The target was a DUF952 domain-containing protein from Microbacteriaceae.

Target sequence: MDEIVCHIAIADDWGMSRKFGEYEVATRGVPWEPGEYIRACDPADVADVVATVYADVRLPLLRIDCSVAGLARHGVEVTRVDGRPRIHGPIPMNPDAVVGERPLTA

Starting minibinder sequence: SFTVREIEAAQEFIAETEERVRRLPPADETERQILQNKLRLLEQIRAKNRPTLARLRAAGIND

This is the structural model for those sequences.
């Protein structure tokens, strides 16, 4: 029943980040830095974000589903601006926070 | 050690990513930018782990 927010990841960046225990990419491969946020969207908006923000990206993409409560337990806040979620911190590679990983272009 | 392995992995990813950039066709600017961002991320990861490695060595963990 926990709220889920989605992040669109370049599959290669996500796979690499697993080896380091956390994911620090904001949008389209741009590194996240403290004071910034990782772009997220609601599940219903995933297709639109892929078709707009990632329209020119030919590399494989993943849909990453994050539990808002799970992120909070790991010290990562989710806020909303104009209804759009923002993840304020590195995404921990932990099944408590990351509840789904699925290909978008398979 | 676990942290030493992570630093070595970051160095290997950097070398692989630099090679991918060298091989990229000139017209593929989007992929070039994505790979260049990946290099910036890997450098951040490598820099972040230096203090942890020093702590592990002080504790006698060298494998």
């Amino acid at each position: 029943m926990d709220e889920i927010v989605c992040h669109i990841a370049i599959a290669d960046d996500w796979g690499m980040s697993r080896k380091f225990g956390e994911y620090e990419v904001a949008t389209r491969g741009v590194p996240w830095e403290p004071g910034e946020y990782i772009r997220a969207c609601d599940p219903a908006d995933v297709a639109d974000v892929v078709a707009t923000v990632y329209a020119d990206v030919r590399l494989p993409l993943l849909r990453i589903d994050c539990s808002v409560a799970g992120l909070a337990r790991h010290g990562v806040e989710v806020t909303r601006v104009d209804g759009r979620p923002r993840i304020h911190g590195p995404i921990p590679m932990n099944p408590d926070a990351v509840v789904g990983e699925r290909p978008l272009t398979a | 050690s676990f942290t030493v392995r992570e630093i070595e992995a970051a160095q290997e990813f950097i070398a692989e990513t630099e090679e991918r950039v060298r091989r990229l066709p000139p017209a593929d600017e989007t992929e070039r930018q994505i790979l260049q961002n990946k290099l910036r991320l890997l450098e951040q990861i490598r820099a972040k782990n230096r203090p942890t490695l020093a702590r592990l060595r002080a504790a006698g963990i060298n494998d």

All structures and effects on binding described here were computed, and none was tested experimentally.

The first mutant carried E6I, in the binder's first helix, where E6 lay against target F20. The swap was predicted to make the binder bind better, and it became the working design. I6 kept the contact with F20, although binder A9 lost its own. A branched hydrocarbon probably suited the aromatic ring better than a charged carboxylate did.

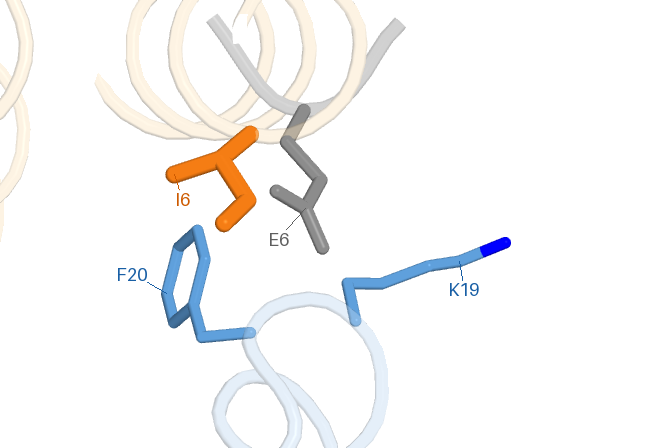
E6I near target K19 and F20, with the old side chain in gray, the new one in orange and target residues in blue. In every panel, a dashed line is a polar contact in that particular model; a bond that most other predictions lack is treated as absent in the text.

N37L/K38R altered the second helix. N37 rested on the target's G29, V30 and P31 loop, while K38 formed a salt bridge with target D12 and touched M16. Predicted binding improved, and both swaps were carried forward. L37 covered the same loop, and R38 kept the lysine's contacts while also pairing with target D13. Leucine plausibly matched the nonpolar loop, and arginine's broad charged group could span neighboring aspartates, but the two contributions were not separated.

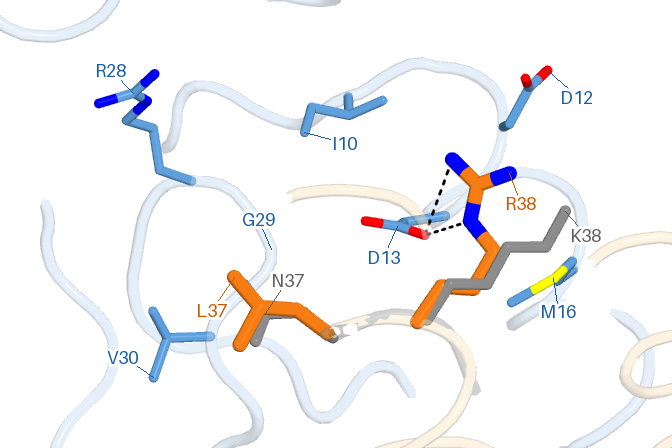
N37L/K38R with target D12, D13, M16, G29 and V30.

I45L replaced a second-helix isoleucine that leaned on target F20. In the model, this rendered the binder less sticky toward the target, and I45 stayed. L45 still reached F20, but its surroundings shifted. Binder I6 and L42 left the ring, I14 moved onto it, and binder R20 lost its salt bridge to target D12. New contacts from binder L41 and Q44 did not compensate. Packing around F20 seemed sensitive even to where a side chain branched.

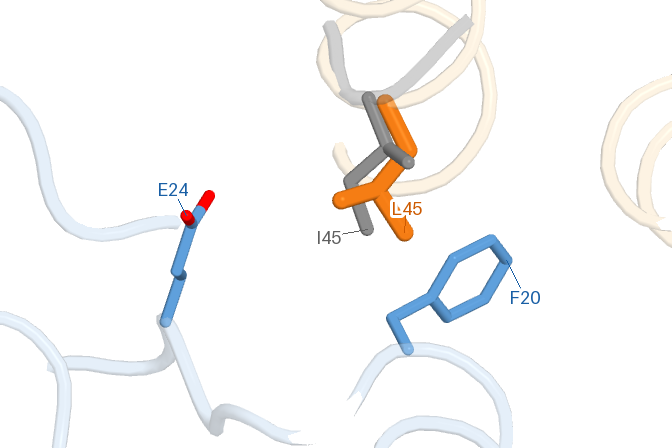
I45L beside target F20 and E24.

L42W changed a second-helix leucine that sat against target M16 and F20. In terms of predicted binding, it was a large step backward from the working design and was dropped. W42 touched the same residues, but binder A10 and F13 lost F20, and binder K48 lost target E22. The bulky indole probably crowded its neighbors off the ring.

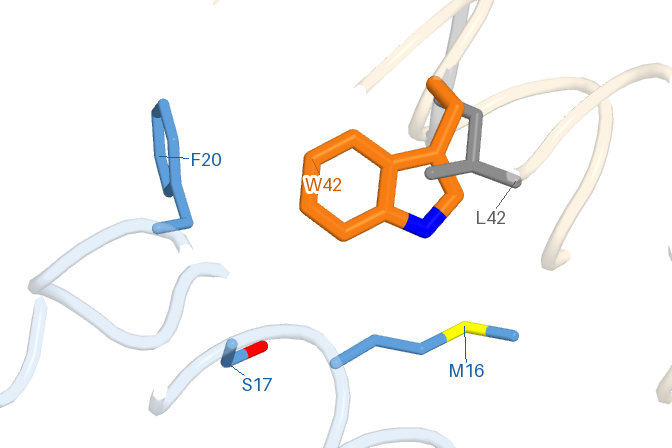
L42W with target M16, S17 and F20.

R38L/R40H replaced the arginine that paired with target D12 and D13 and the one that lay on target P31. The swaps were expected to make the binder bind far worse, and neither was kept. The mutant could not be placed reliably on the target, so its contacts were unknown. Removing the positive charge beside the aspartates was a likely cause, though R40H may have contributed.

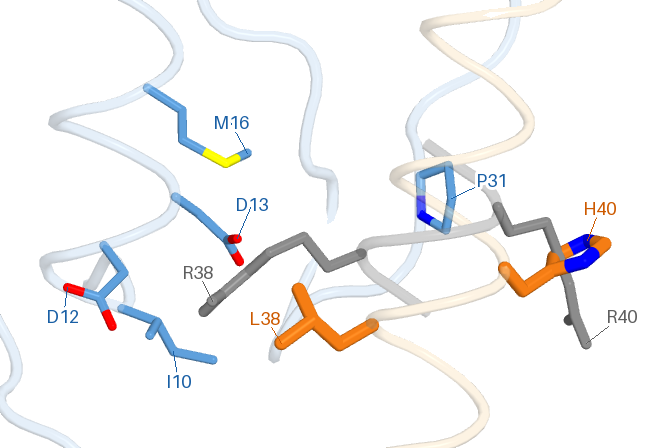
R38L/R40H overlaid on the working design's pose, near target D12, D13, M16 and P31.

E43R/Q44K lay further along the second helix. E43 had no consistent partner, and Q44 only grazed target P31, W32 and E33. Computed binding was preserved, and the working design stood. R43 found no partner either, while K44 made a salt bridge with E33 and a hydrogen bond to the W32 backbone. Such polar contacts may gain little at an interface edge, where water competes for them.

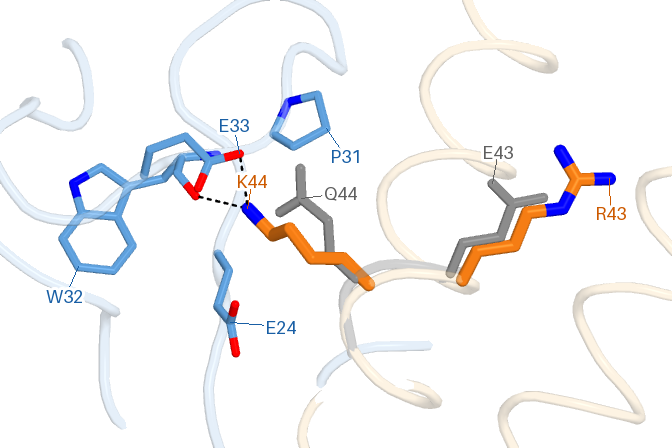
E43R/Q44K with target E24, P31, W32 and E33.

A9Y/T30R involved both helices. A9 just brushed target K19 and F20, whereas T30 hydrogen-bonded to target D56 and nestled against D56 and V57. The modeled binder became less sticky, and the pair was set aside. Y9 lay against K19 and F20, and R30 formed a salt bridge with D56, but it left V57 and came close to target R28. Repulsion between the arginines could have outweighed the added contacts, although a cost from the tyrosine was not excluded.

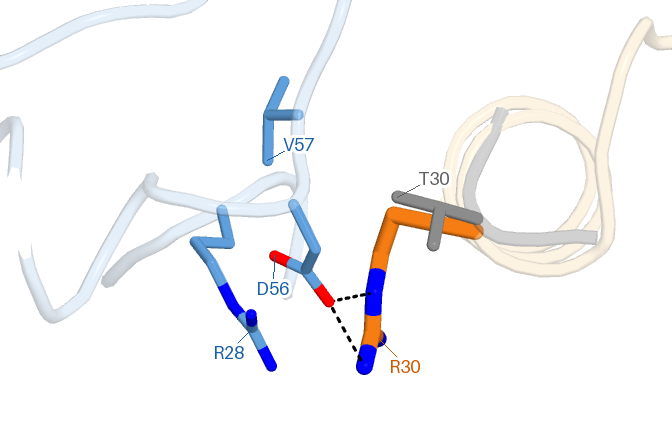
T30R near target R28, D56 and V57.

In A10E/E31K, the replaced residues were a first-helix alanine against target F20 and a second-helix glutamate against target L59. For predicted binding, this was a major setback, and the mutant was discarded. No dependable arrangement of the complex emerged. A larger, charged side chain pressed against F20 would probably be hard to accommodate, but the charge reversal at binder position 31 could also have mattered.

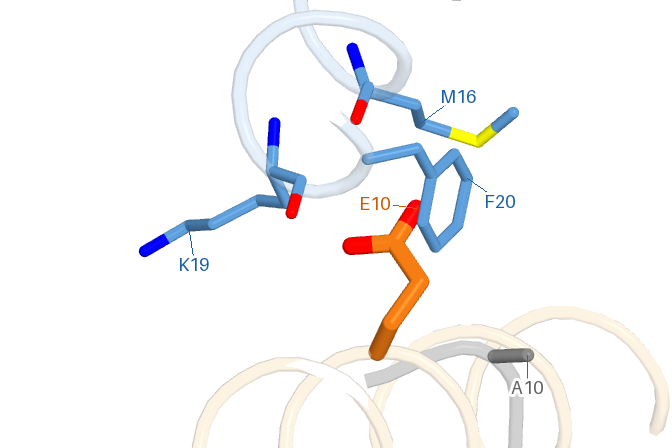
A10E overlaid on the working design's pose, with target M16, K19 and F20.

E31T/L41K changed the glutamate on target L59 and a second-helix leucine that touched target E24 and P31. The prediction was that it bound worse, so the working design was retained. T31 still met L59, and K41 kept the leucine's contacts and added a salt bridge to E24, while binder K48 lost target E22. The new charge pair may simply have traded against the old one, and the contacts did not reveal which swap was costly.

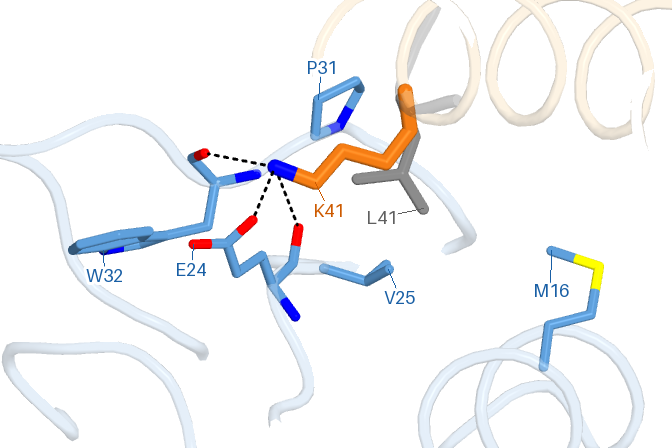
L41K among target M16, E24, V25, P31 and W32.

R38H changed only the arginine that joined target D12 and D13 and lay along M16. Predicted binding was severely impaired, and R38 remained. H38 still touched M16 and hydrogen-bonded to D13, but the salt bridges disappeared, as did the one between binder R20 and target D12. Histidine is shorter and mostly neutral, so this acidic patch appeared to favor a long, positively charged partner.

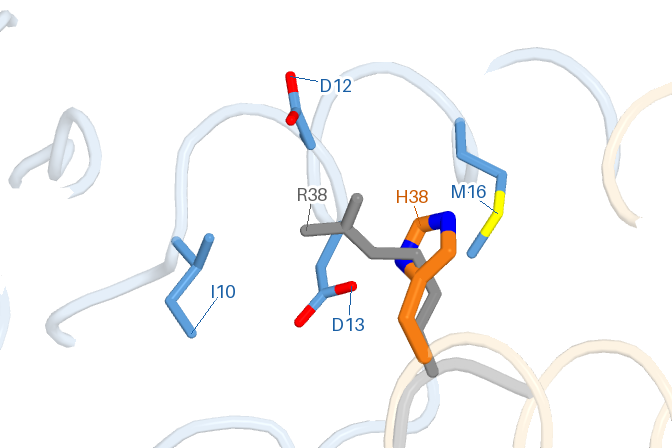
R38H with target I10, D12, D13 and M16.

V4E/K48R paired a first-helix position that had no regular target contact with a second-helix lysine that formed salt bridges to target E22 and E24. The swaps made the binder stickier in the model, and the mutant became the working design. E4 stayed clear of the target, and R48 paired with E24 alone. The contacts did not explain the gain. Arginine may have fitted E24 better, or glutamate, a better helix former than valine, may have steadied the first helix.

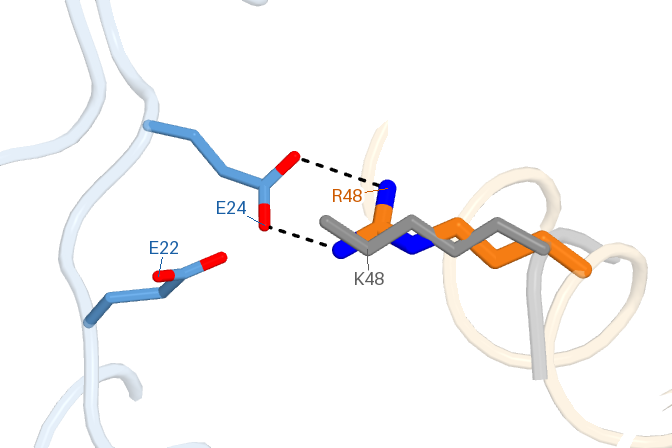
K48R beside target E22 and E24.

F13M/R38A replaced a first-helix phenylalanine spanning target M16, K19 and F20, along with the arginine at the target's aspartates. By the binding estimate, it was a step backward, and it was not adopted. M13 kept the phenylalanine's partners, but A38 hardly reached target D13 or M16, and binder L41 lost target E24. The missing salt bridges were the likeliest cause. This loss was milder than with R38H, so charge alone probably did not account for the histidine's effect.

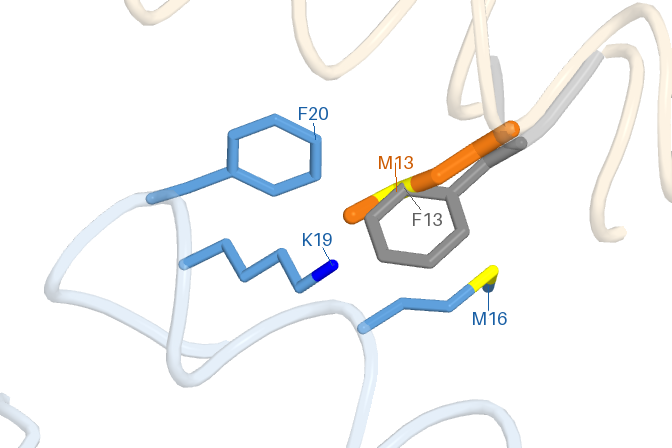
F13M against target M16, K19 and F20.

E31A/I45R altered the glutamate on target L59 and the isoleucine that by then touched both F20 and E24 of the target. The mutant was computed to bind worse and was left behind. A31 lost touch with the target, while R45 stayed on F20 and formed salt bridges with target E22 and E24. These apparently could not offset leaving L59 uncovered, losing isoleucine's shape beside F20, or both.

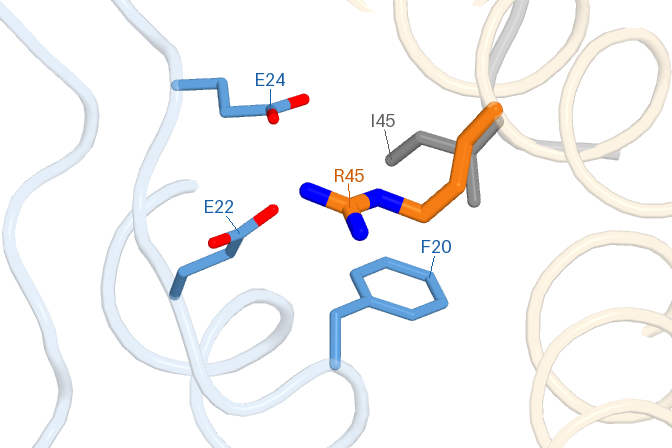
I45R with target F20, E22 and E24.

A10M replaced the first-helix alanine that sat against target F20. Modeled binding was greatly impaired, and A10 was kept. M10 still touched F20, and no other contacts changed, so they offered no direct explanation. Together with the A10E/E31K result, this suggested a space too tight for a long side chain, even a nonpolar one.

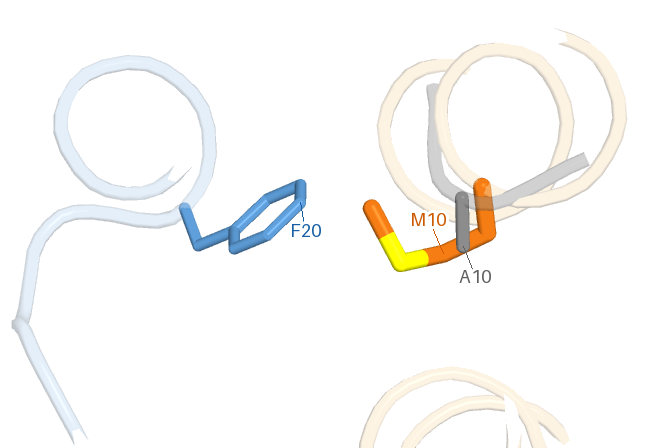
A10M beside target F20.

R20K/L41R changed the first-helix arginine paired with target D12 and the leucine on target E24 and P31. It left the binder no more or less sticky in the prediction, and the working design continued. K20 maintained the salt bridge. R41 lay along target V25 and P31 and paired with D13 instead of touching E24, while binder L42 lost target M16. The gains and losses may have canceled, and a positive charge at position 41 was evidently tolerable in this combination.

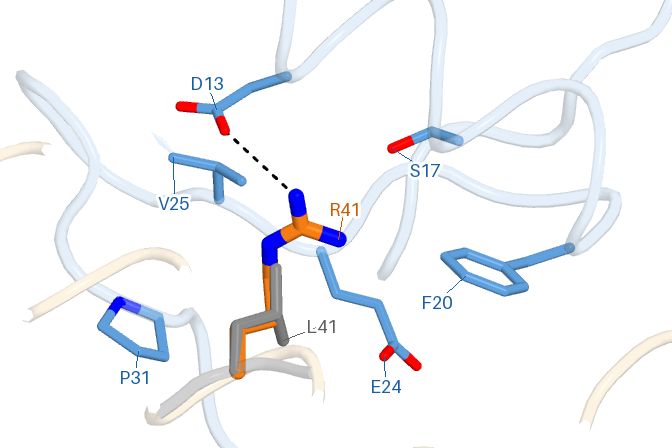
L41R among target D13, F20, E24, V25 and P31.

Q44Y replaced a glutamine that, in the current working design, hydrogen-bonded to target E33. For expected binding, it was neither a gain nor a loss, and Q44 stayed. Y44 gave up the hydrogen bond and only skimmed target E24. As the earlier lysine had suggested, this edge position seemed to contribute little.

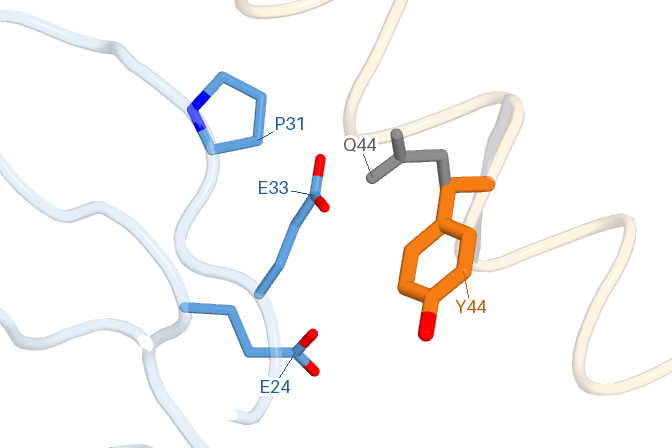
Q44Y with target E24, P31 and E33.

I34K/L42Q changed two second-helix residues. I34 sat against target I10, V57 and L59, and L42 against target M16 and F20. The swaps were predicted to make the binder bind much worse, and they were rejected. The modeling produced no trustworthy complex. Each put a polar group onto a hydrophobic patch, where shedding water would be costly, and either could have been responsible.

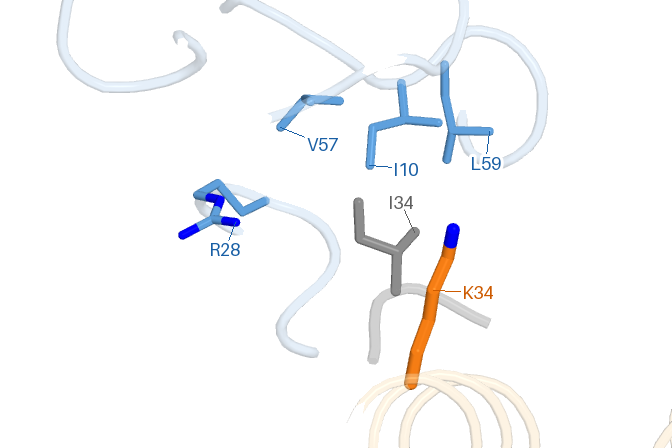
I34K overlying target I10, R28, V57 and L59.

F13E/L37H replaced the phenylalanine on target M16, K19 and F20 and the leucine on the target's G29, V30 and P31 loop. Estimated binding was preserved, so the working design was unchanged. E13 left F20 but kept M16 and formed a salt bridge with K19. H37 covered the same loop, and binder R38 lost target D12. The new charge pair may have made up for the lost contacts, and both positions appeared to accept polar residues.

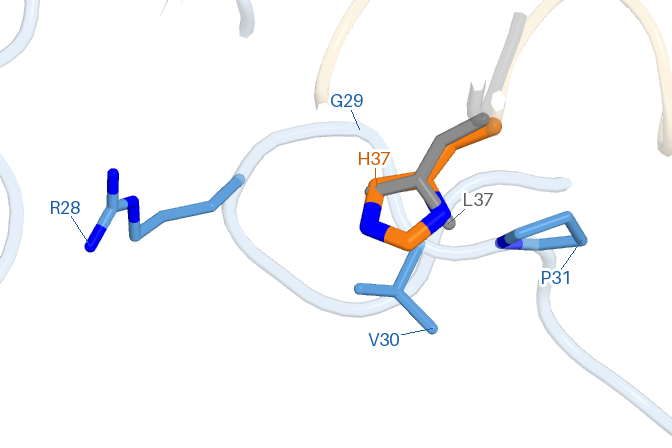
L37H beside target R28, G29, V30 and P31.

The best design overall carried V4E/E6I/N37L/K38R/K48R. It was predicted to bind far better than the starting minibinder, with a confidently modeled interface.

Final sequence: SFTERIIEAAQEFIAETEERVRRLPPADETERQILQLRLRLLEQIRARNRPTLARLRAAGIND

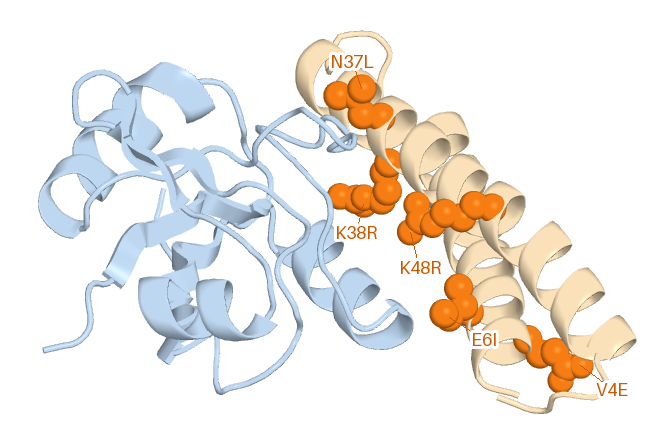
The final complex, with the target in pale blue, the binder in pale orange and the side chains that differ from the start as orange spheres.

For this target, the predictions favored a close nonpolar fit around its M16 and F20, supplied by binder I6, A10, L42 and I45. Position 10 needed to stay small, and neither tryptophan at 42 nor leucine at 45 was a good substitute. At the target's D12 and D13, they favored arginine at binder position 38, supported by a positive residue at 20. Binder I34 covered the target's I10, V57 and L59 patch, flanked by T30 and E31. Mutants changing any of these three lost predicted binding, though always alongside another swap.

The best model also placed binder L37, R40 and L41 on the target loop around P31, and R48 against target E24. Binder positions 13, 37, 41, 43 and 44 tolerated change in at least some combinations. The predictions argued against crowding target F20, removing the charge that faced its aspartates, or placing polar groups on the main hydrophobic patches, and extra salt bridges alone did not ensure a better design.